Mutations in a minibinder against a Caudoviricetes thioredoxin-like protein

Target, a thioredoxin-like protein from Caudoviricetes: MTKVTLFGADWCQACKLIKPLLERIADVTYINVDEDVESAAKHGVRALPTYINMDNGNRGTGSVKNLEELKKILGI

Starting design, an 89-residue minibinder: GKSKREVIKEVLGENSDFIRQRREALLEKSGGNVSEKEINEYVNKMAKFIGAPAKEEEEVKKVFKDEKELYSVLKEVLREDLLEYIANN

Predicted complex (target, then binder):
Amino acid sequence: MTKVTLFGADWCQACKLIKPLLERIADVTYINVDEDVESAAKHGVRALPTYINMDNGNRGTGSVKNLEELKKILGI
Amino acid sequence: GKSKREVIKEVLGENSDFIRQRREALLEKSGGNVSEKEINEYVNKMAKFIGAPAKEEEEVKKVFKDEKELYSVLKEVLREDLLEYIANN
Repeated sequence: MTKVTLFGADWCQACKLIKPLLERIADVTYINVDEDVESAAKHGVRALPTYINMDNGNRGTGSVKNLEELKKILGI
Repeated sequence: GKSKREVIKEVLGENSDFIRQRREALLEKSGGNVSEKEINEYVNKMAKFIGAPAKEEEEVKKVFKDEKELYSVLKEVLREDLLEYIANN
């Protein structure tokens, strides 16, 4: 199953909304940027949420309208 | 060329979305009464987040003597940015 890393934070409402959408199409690893600053920096995270398909390197930031848009962004 | 502060302001610009998101969340949580402890925590966390990739940039390497100097100026500018934001909101 596709592996996706989701960068978020407790104060990020959009992160809470996108997580269940990602979980429908991928095996999600959630990283809280307030707890793991180095991982967020390593991956060039500059806005939240940031979601990265670890299998192909595609990534996106911010909210999506629906699951189909999310699949397009991630190349699934 | 560019001064240390000018370079740092450009670096902050590269992180403007994250800075905006974090500042808005902080003021919302605090109800506009941001404590000195919260300011220090914000500055330290944001400096760490922004500084890690910034220290690898060629323009940063040219202007700053070492990481210590980079983080000192970065924290100073981040604090000023937050205090200005608080004052205007």

The site combined an exposed tryptophan, target W11, with hydrophobic V33, V37, A40, A41, V45 and L48 and charged residues including D34 and R46. The binder's first helix surrounded W11 with F18, Q21, R22 and A25, while N15 and F18 hydrogen-bonded to R46. Its second helix laid K48, F49 and P53 along the patch around V37. All structures and binding effects here were computed, and none was measured.

In round 1, R22->K + A25->Y made for a worse predicted binder. R22 had lain against target W11 and formed a salt bridge with D34, with A25 also touching W11. The variant could not be placed reliably. Lysine keeps the charge but lacks arginine's flat guanidinium group, and tyrosine may have crowded the tryptophan.

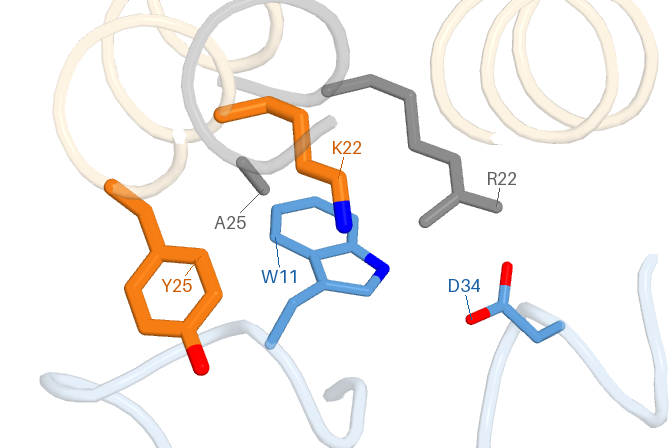
R22->K + A25->Y beside target W11 and D34, with old side chains gray, new ones orange and target residues blue. The close-ups each come from a single predicted structure, whose polar contacts are dashed; the text goes by what most predictions agree on, which may be fewer bonds.

Round 2 gave reason to expect that Q21->R + A25->G + P53->K made binding much weaker. No dependable complex emerged. The mutations disturbed Q21's hydrogen bond to the target L48 backbone, A25's contact with W11 and P53's with A41, so the cause could not be narrowed down.

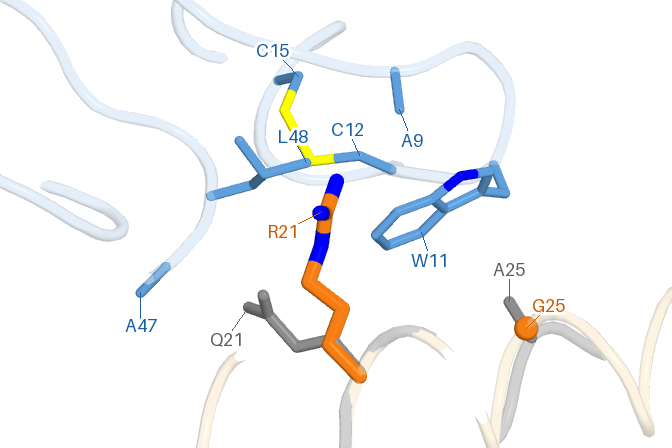
Q21->R + A25->G laid onto the earlier design's pose, near target W11, C12 and L48.

As for R22->K + F49->S in round 3, the binder ended up far worse in the prediction, with its position uncertain. F49 had covered target V37, A40 and V45, a greasy surface that a small polar serine would probably leave bare. The lysine may also have contributed.

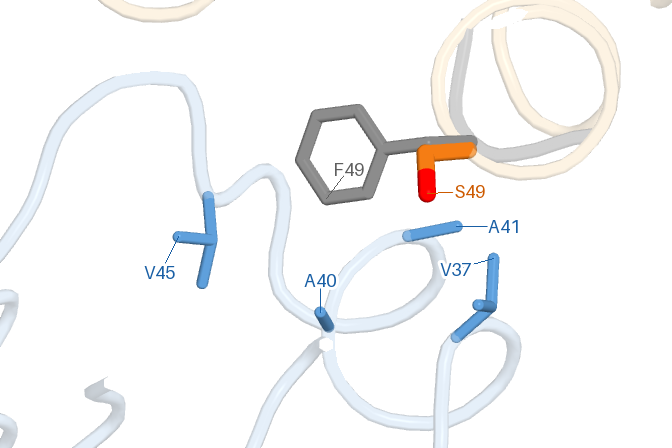
F49->S laid onto the earlier design's pose, with target V37, A40, A41 and V45.

According to the model, F18->Y in round 4 greatly increased binding, and it became the running best. F18 had touched target W11, V33 and L48 and shared a backbone hydrogen bond with R46, whereas Y18 kept only W11. Elsewhere, binder A52 met V37, K55 formed a salt bridge with target E38, and F49 shifted toward V33 and R46. The added hydroxyl may have reseated the binder, since the ring's own contacts did not explain the gain.

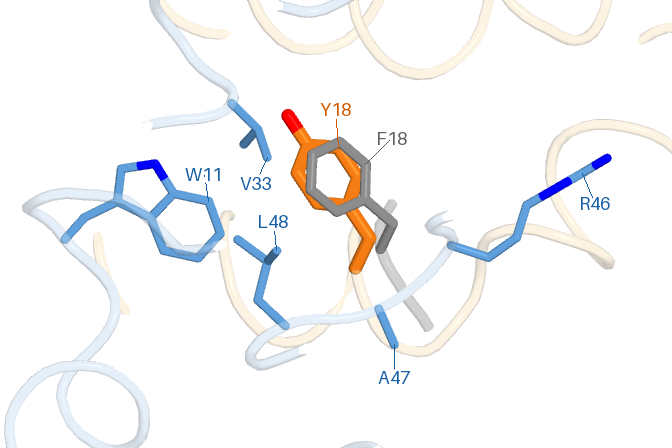
F18->Y among target W11, V33, R46, A47 and L48.

In round 5, F49->Q + K55->N seemed highly unfavorable to predicted binding. The model found no convincing arrangement. Glutamine put a polar amide where the ring had met target V33, V45 and R46, and neutral asparagine could not keep the salt bridge to E38.

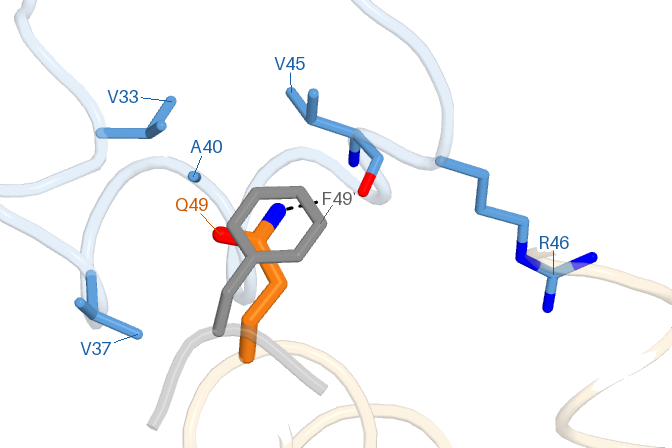
F49->Q with target V33, V37, A40, V45 and R46.

The predicted verdict on round 6, Y18->F + D66->S + S72->A, was a badly impaired binder. F18 regained target V33 and L48 and binder K48 returned to V37, but the A52 contact and K55 salt bridge vanished. Positions 66 and 72 had no lasting target contact before or after, so this most likely reflected the undoing of round 4.

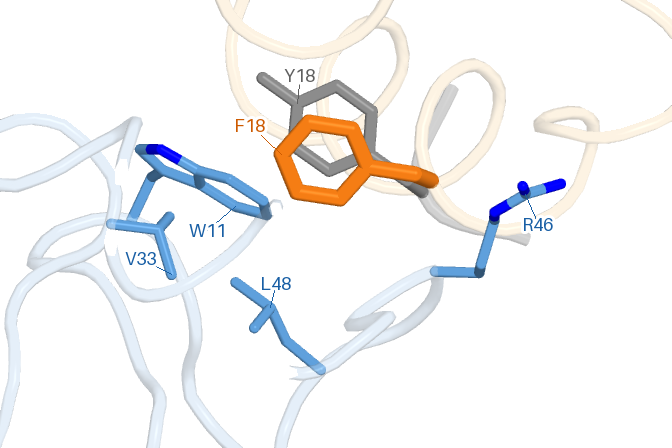
Y18->F beside target W11, V33, R46 and L48.

Round 7's Y18->G + Q21->V + F49->Y made for a far worse predicted binder, with no trustworthy placement. Glycine removed a ring from target W11, valine could not supply Q21's hydrogen bond to L48, and tyrosine brought a hydroxyl to a largely nonpolar patch. The share of each remained unknown.

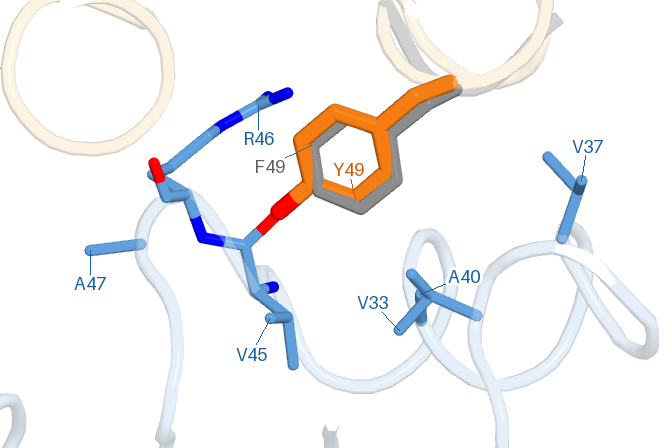
F49->Y with target V33, V37, A40, V45, R46 and A47.

In round 8, R22->Q + P53->A was expected to make binding much weaker. Q22 stayed against target W11, but the salt bridge to D34 became a neutral hydrogen bond, and A53 only grazed A41. The A52 and K55 contacts were lost too. New contacts from Y18 to L48, K48 to V37 and F49 to A40 apparently did not compensate.

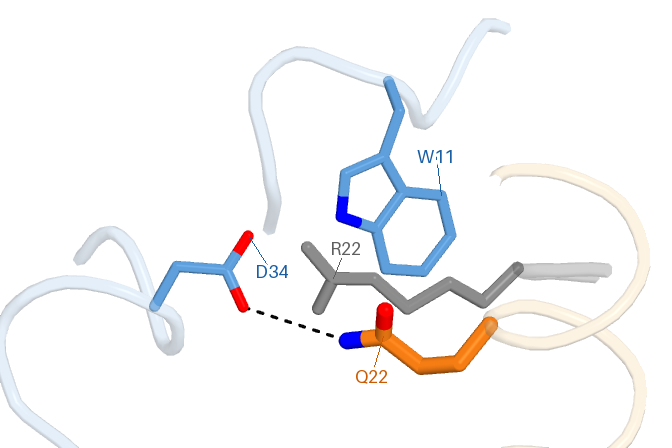
R22->Q beside target W11 and D34.

With A52->S in round 9, the binder ended up binding worse in the model. Serine still touched target V37, but K55's salt bridge with E38 disappeared. A hydroxyl probably suited the valine's nonpolar surface less well than alanine's plain methyl.

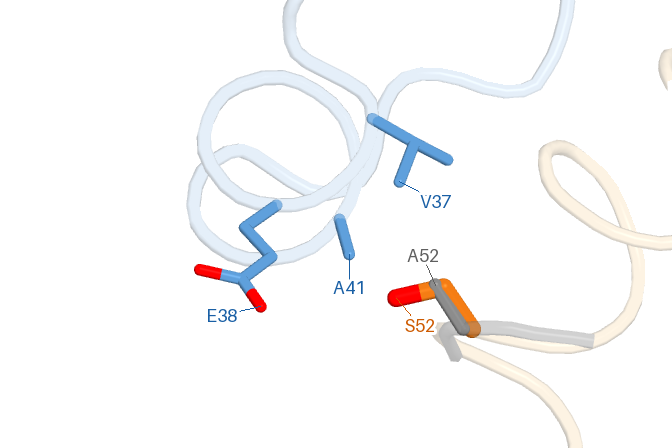
A52->S near target V37, E38 and A41.

According to the model, R22->H in round 10 sharply decreased binding. Histidine kept the contact with target W11 but lost the salt bridge to D34. Y18 moved off W11 toward V33, V45 and R46, while F49 left V33 and A52 left V37. This single mutation suggested that a ring against W11 was not enough, and that arginine's reach and charge helped hold the interface in register.

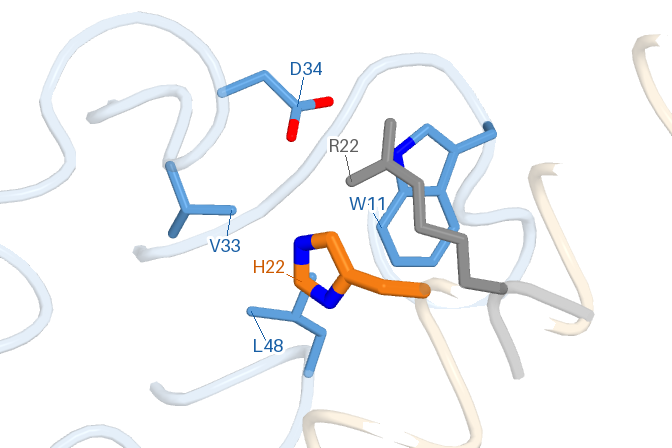
R22->H with target W11, V33, D34 and L48.

In round 11, Q21->E + R22->Y + K45->A appeared strongly unfavorable to modelled binding, and the complex was unresolved. Removing R22 and K45, which had brushed target D34, took positive charge away from that aspartate. Glutamate also lacked the amide with which Q21 could donate a hydrogen bond to the L48 backbone.

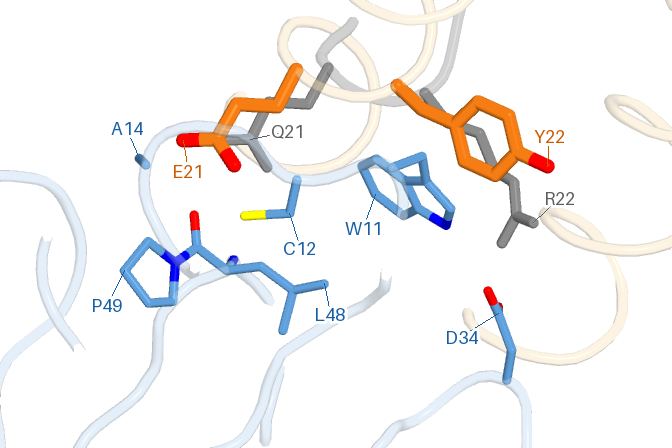
Q21->E + R22->Y near target W11, C12, D34 and L48.

For round 12, N15->Y + Q21->M + E57->M, the predicted verdict was an improved binder, and all three were carried forward. Y15 rested against target R46, which N15 had only skimmed, and E14 joined it. Y18 gained L48 and F49 gained A40. Against that, M21 gave up the backbone hydrogen bond for light contact with W11, C12 and L48, and the salt bridges from E57 to R46 and K55 to E38 went. Better packing may have outweighed the lost polar bonds, though no mutation was tested alone.

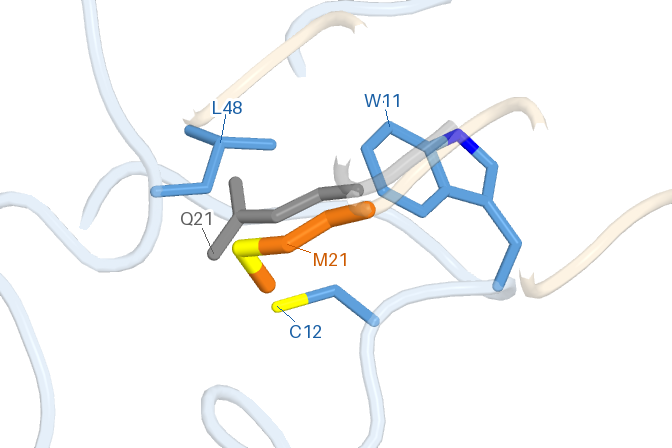
Q21->M beside target W11, C12 and L48.

Round 13's E38->D + K48->R made for a better predicted binder and became the running best. Binder K48 had by then only grazed target V37, whereas R48 lay against it and hydrogen-bonded to the D34 backbone. Binder position 38 made no persistent target contact in either form, so the longer arginine was the likelier, though unproven, source of the gain.

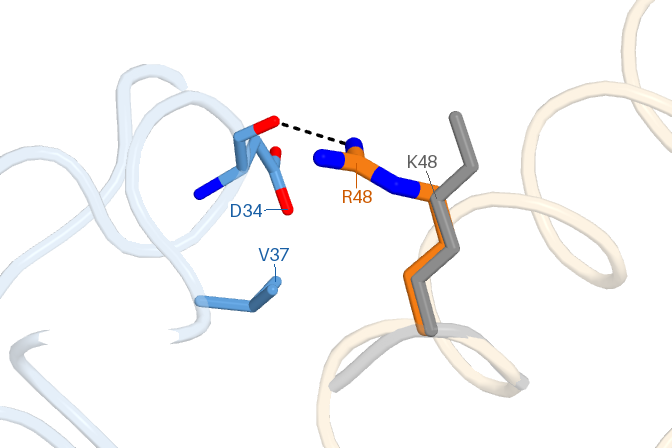
K48->R beside target D34 and V37.

There was reason to expect that round 14's E14->P + Y15->N + R48->K made binding far weaker. P14 and N15 hardly reached target R46, and K48 lost the D34 hydrogen bond and most contact with V37. Y18 also left L48, and F49 left A40 and V45. Binder E56 gained a salt bridge with R46, apparently too little to offset the thinner packing.

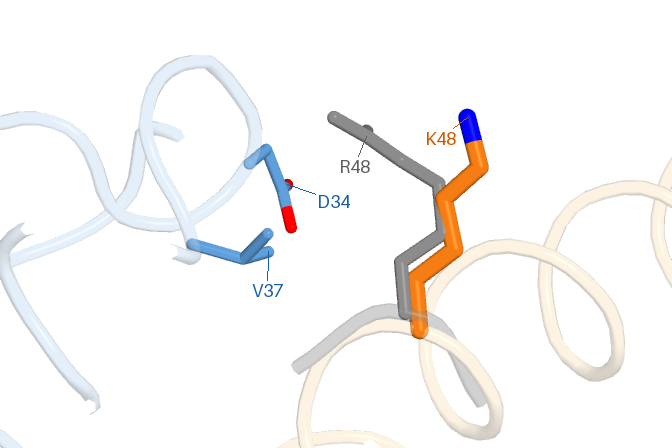
R48->K with target D34 and V37.

As for E14->P + R48->K + V77->E in round 15, predicted binding stayed about the same, and the running best was kept. P14 remained against target R46, and position 77 stayed clear of the target. K48 again lost the hydrogen bond to the D34 backbone, but binder K45 supplied one. R48 therefore looked replaceable here, and the contrast with round 14 pointed to Y15 as important, unless E77 helped indirectly.

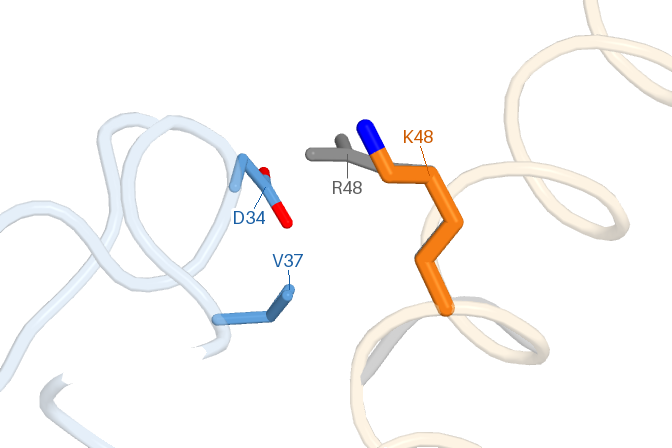
R48->K next to target D34 and V37.

According to the model, E14->M + M21->Y + R22->P in round 16 greatly decreased binding, leaving no credible pose. Proline removed R22's partnership with target W11 and D34 and probably distorted the helix. That made it impossible to judge methionine beside R46 or tyrosine beside W11.

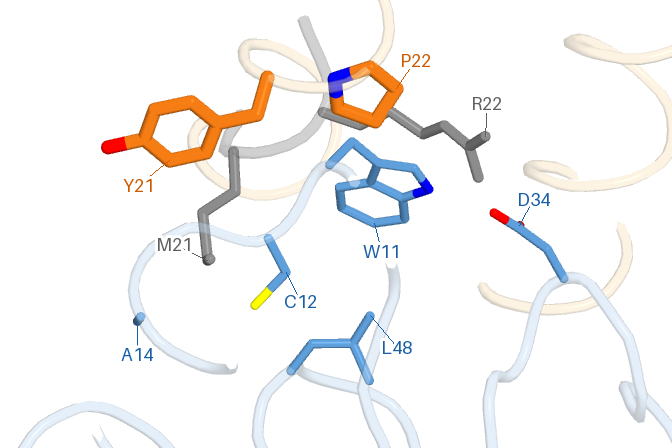
M21->Y + R22->P near target W11, C12, A14, D34 and L48.

In round 17, R22->Q + A52->R seemed very unfavorable to computed binding, and the binder's location was again uncertain. Glutamine withdrew the charge facing target D34, while a long, charged arginine probably fitted poorly where alanine had nestled against V37.

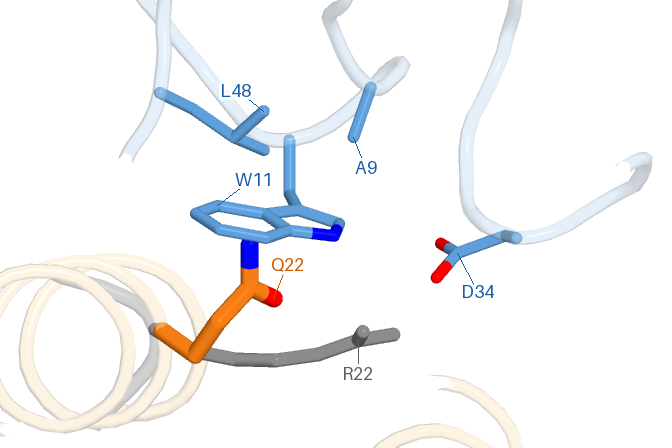
R22->Q laid onto the earlier design's pose, with target A9, W11, D34 and L48.

The predicted verdict on round 18, E14->L + M21->Q + R48->K, was a severely impaired binder. Q21 recovered its contact with target W11 and its hydrogen bond to L48, and E56 paired with R46. However, L14 made only faint contact with R46, K48 loosened from V37 and lost D34, and F49 left A40. Since R48->K had been tolerated in round 15, L14 or Q21 looked more suspect, although K45 made no replacement hydrogen bond this time.

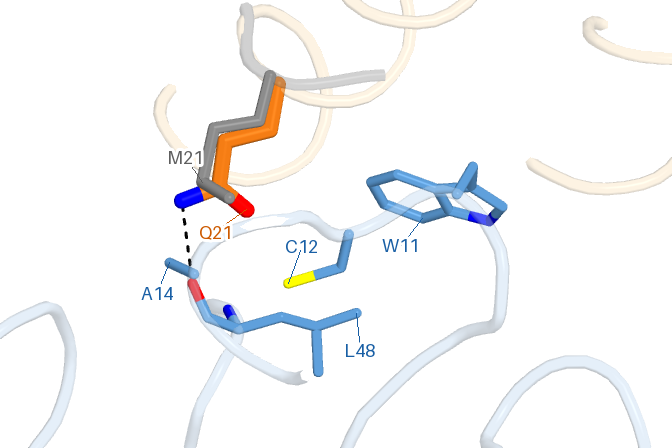
M21->Q beside target W11, C12, A14 and L48.

Round 19's Y18->F + M21->E + K45->P made for a far worse predicted binder that could not be positioned with confidence. It removed the hydroxyl favored in round 4, put a charge beside target W11 and L48, and replaced the lysine touching D34 with a helix-breaking proline. Any of these could have been responsible.

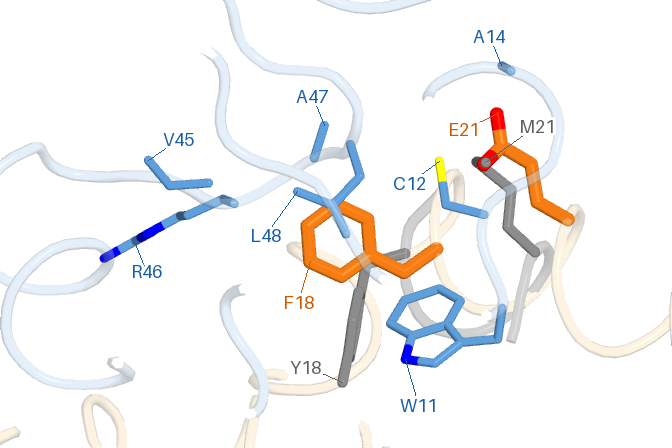
Y18->F + M21->E near target W11, C12, R46 and L48.

The best design overall came from round 13 and carried N15->Y + F18->Y + Q21->M + E38->D + K48->R + E57->M. It was predicted to bind far better than the start, with a confidently modelled interface.

Final design: GKSKREVIKEVLGEYSDYIRMRREALLEKSGGNVSEKDINEYVNKMARFIGAPAKEMEEVKKVFKDEKELYSVLKEVLREDLLEYIANN

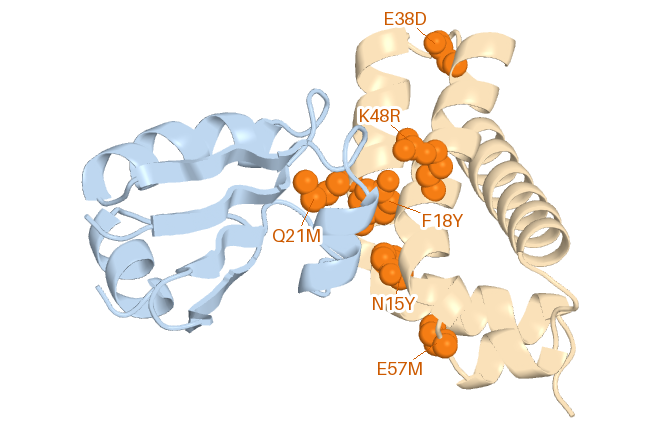
The final complex, with the target pale blue, the binder pale orange and side chains that differ from the start as orange spheres.

On the binder's first helix, the predictions favored Y18 and R22 against target W11, with a small A25 alongside. These first two had the firmest support: tyrosine beat phenylalanine in a single mutation, and every variant lacking the arginine that bridged to D34 fared worse. Target R46 appeared to prefer packing from Y15, with E14 beside it, and did not need a salt bridge. Methionine at 21 was favored only as part of a group.

On the second helix, the predictions favored a hydrophobic F49 over target V33, A40 and V45, a small nonpolar A52 against V37, and P53 at A41, although F49 and P53 were only ever changed in combination. A long basic side chain reaching the D34 backbone, R48 or alternatively K45, also seemed useful. They argued against replacing R22, dropping the hydroxyl of Y18, putting polar side chains at 49 or 52, or adding proline at 22 or 45. Extra salt bridges and hydrogen bonds at the rim were a poor guide to predicted binding when packing elsewhere was lost.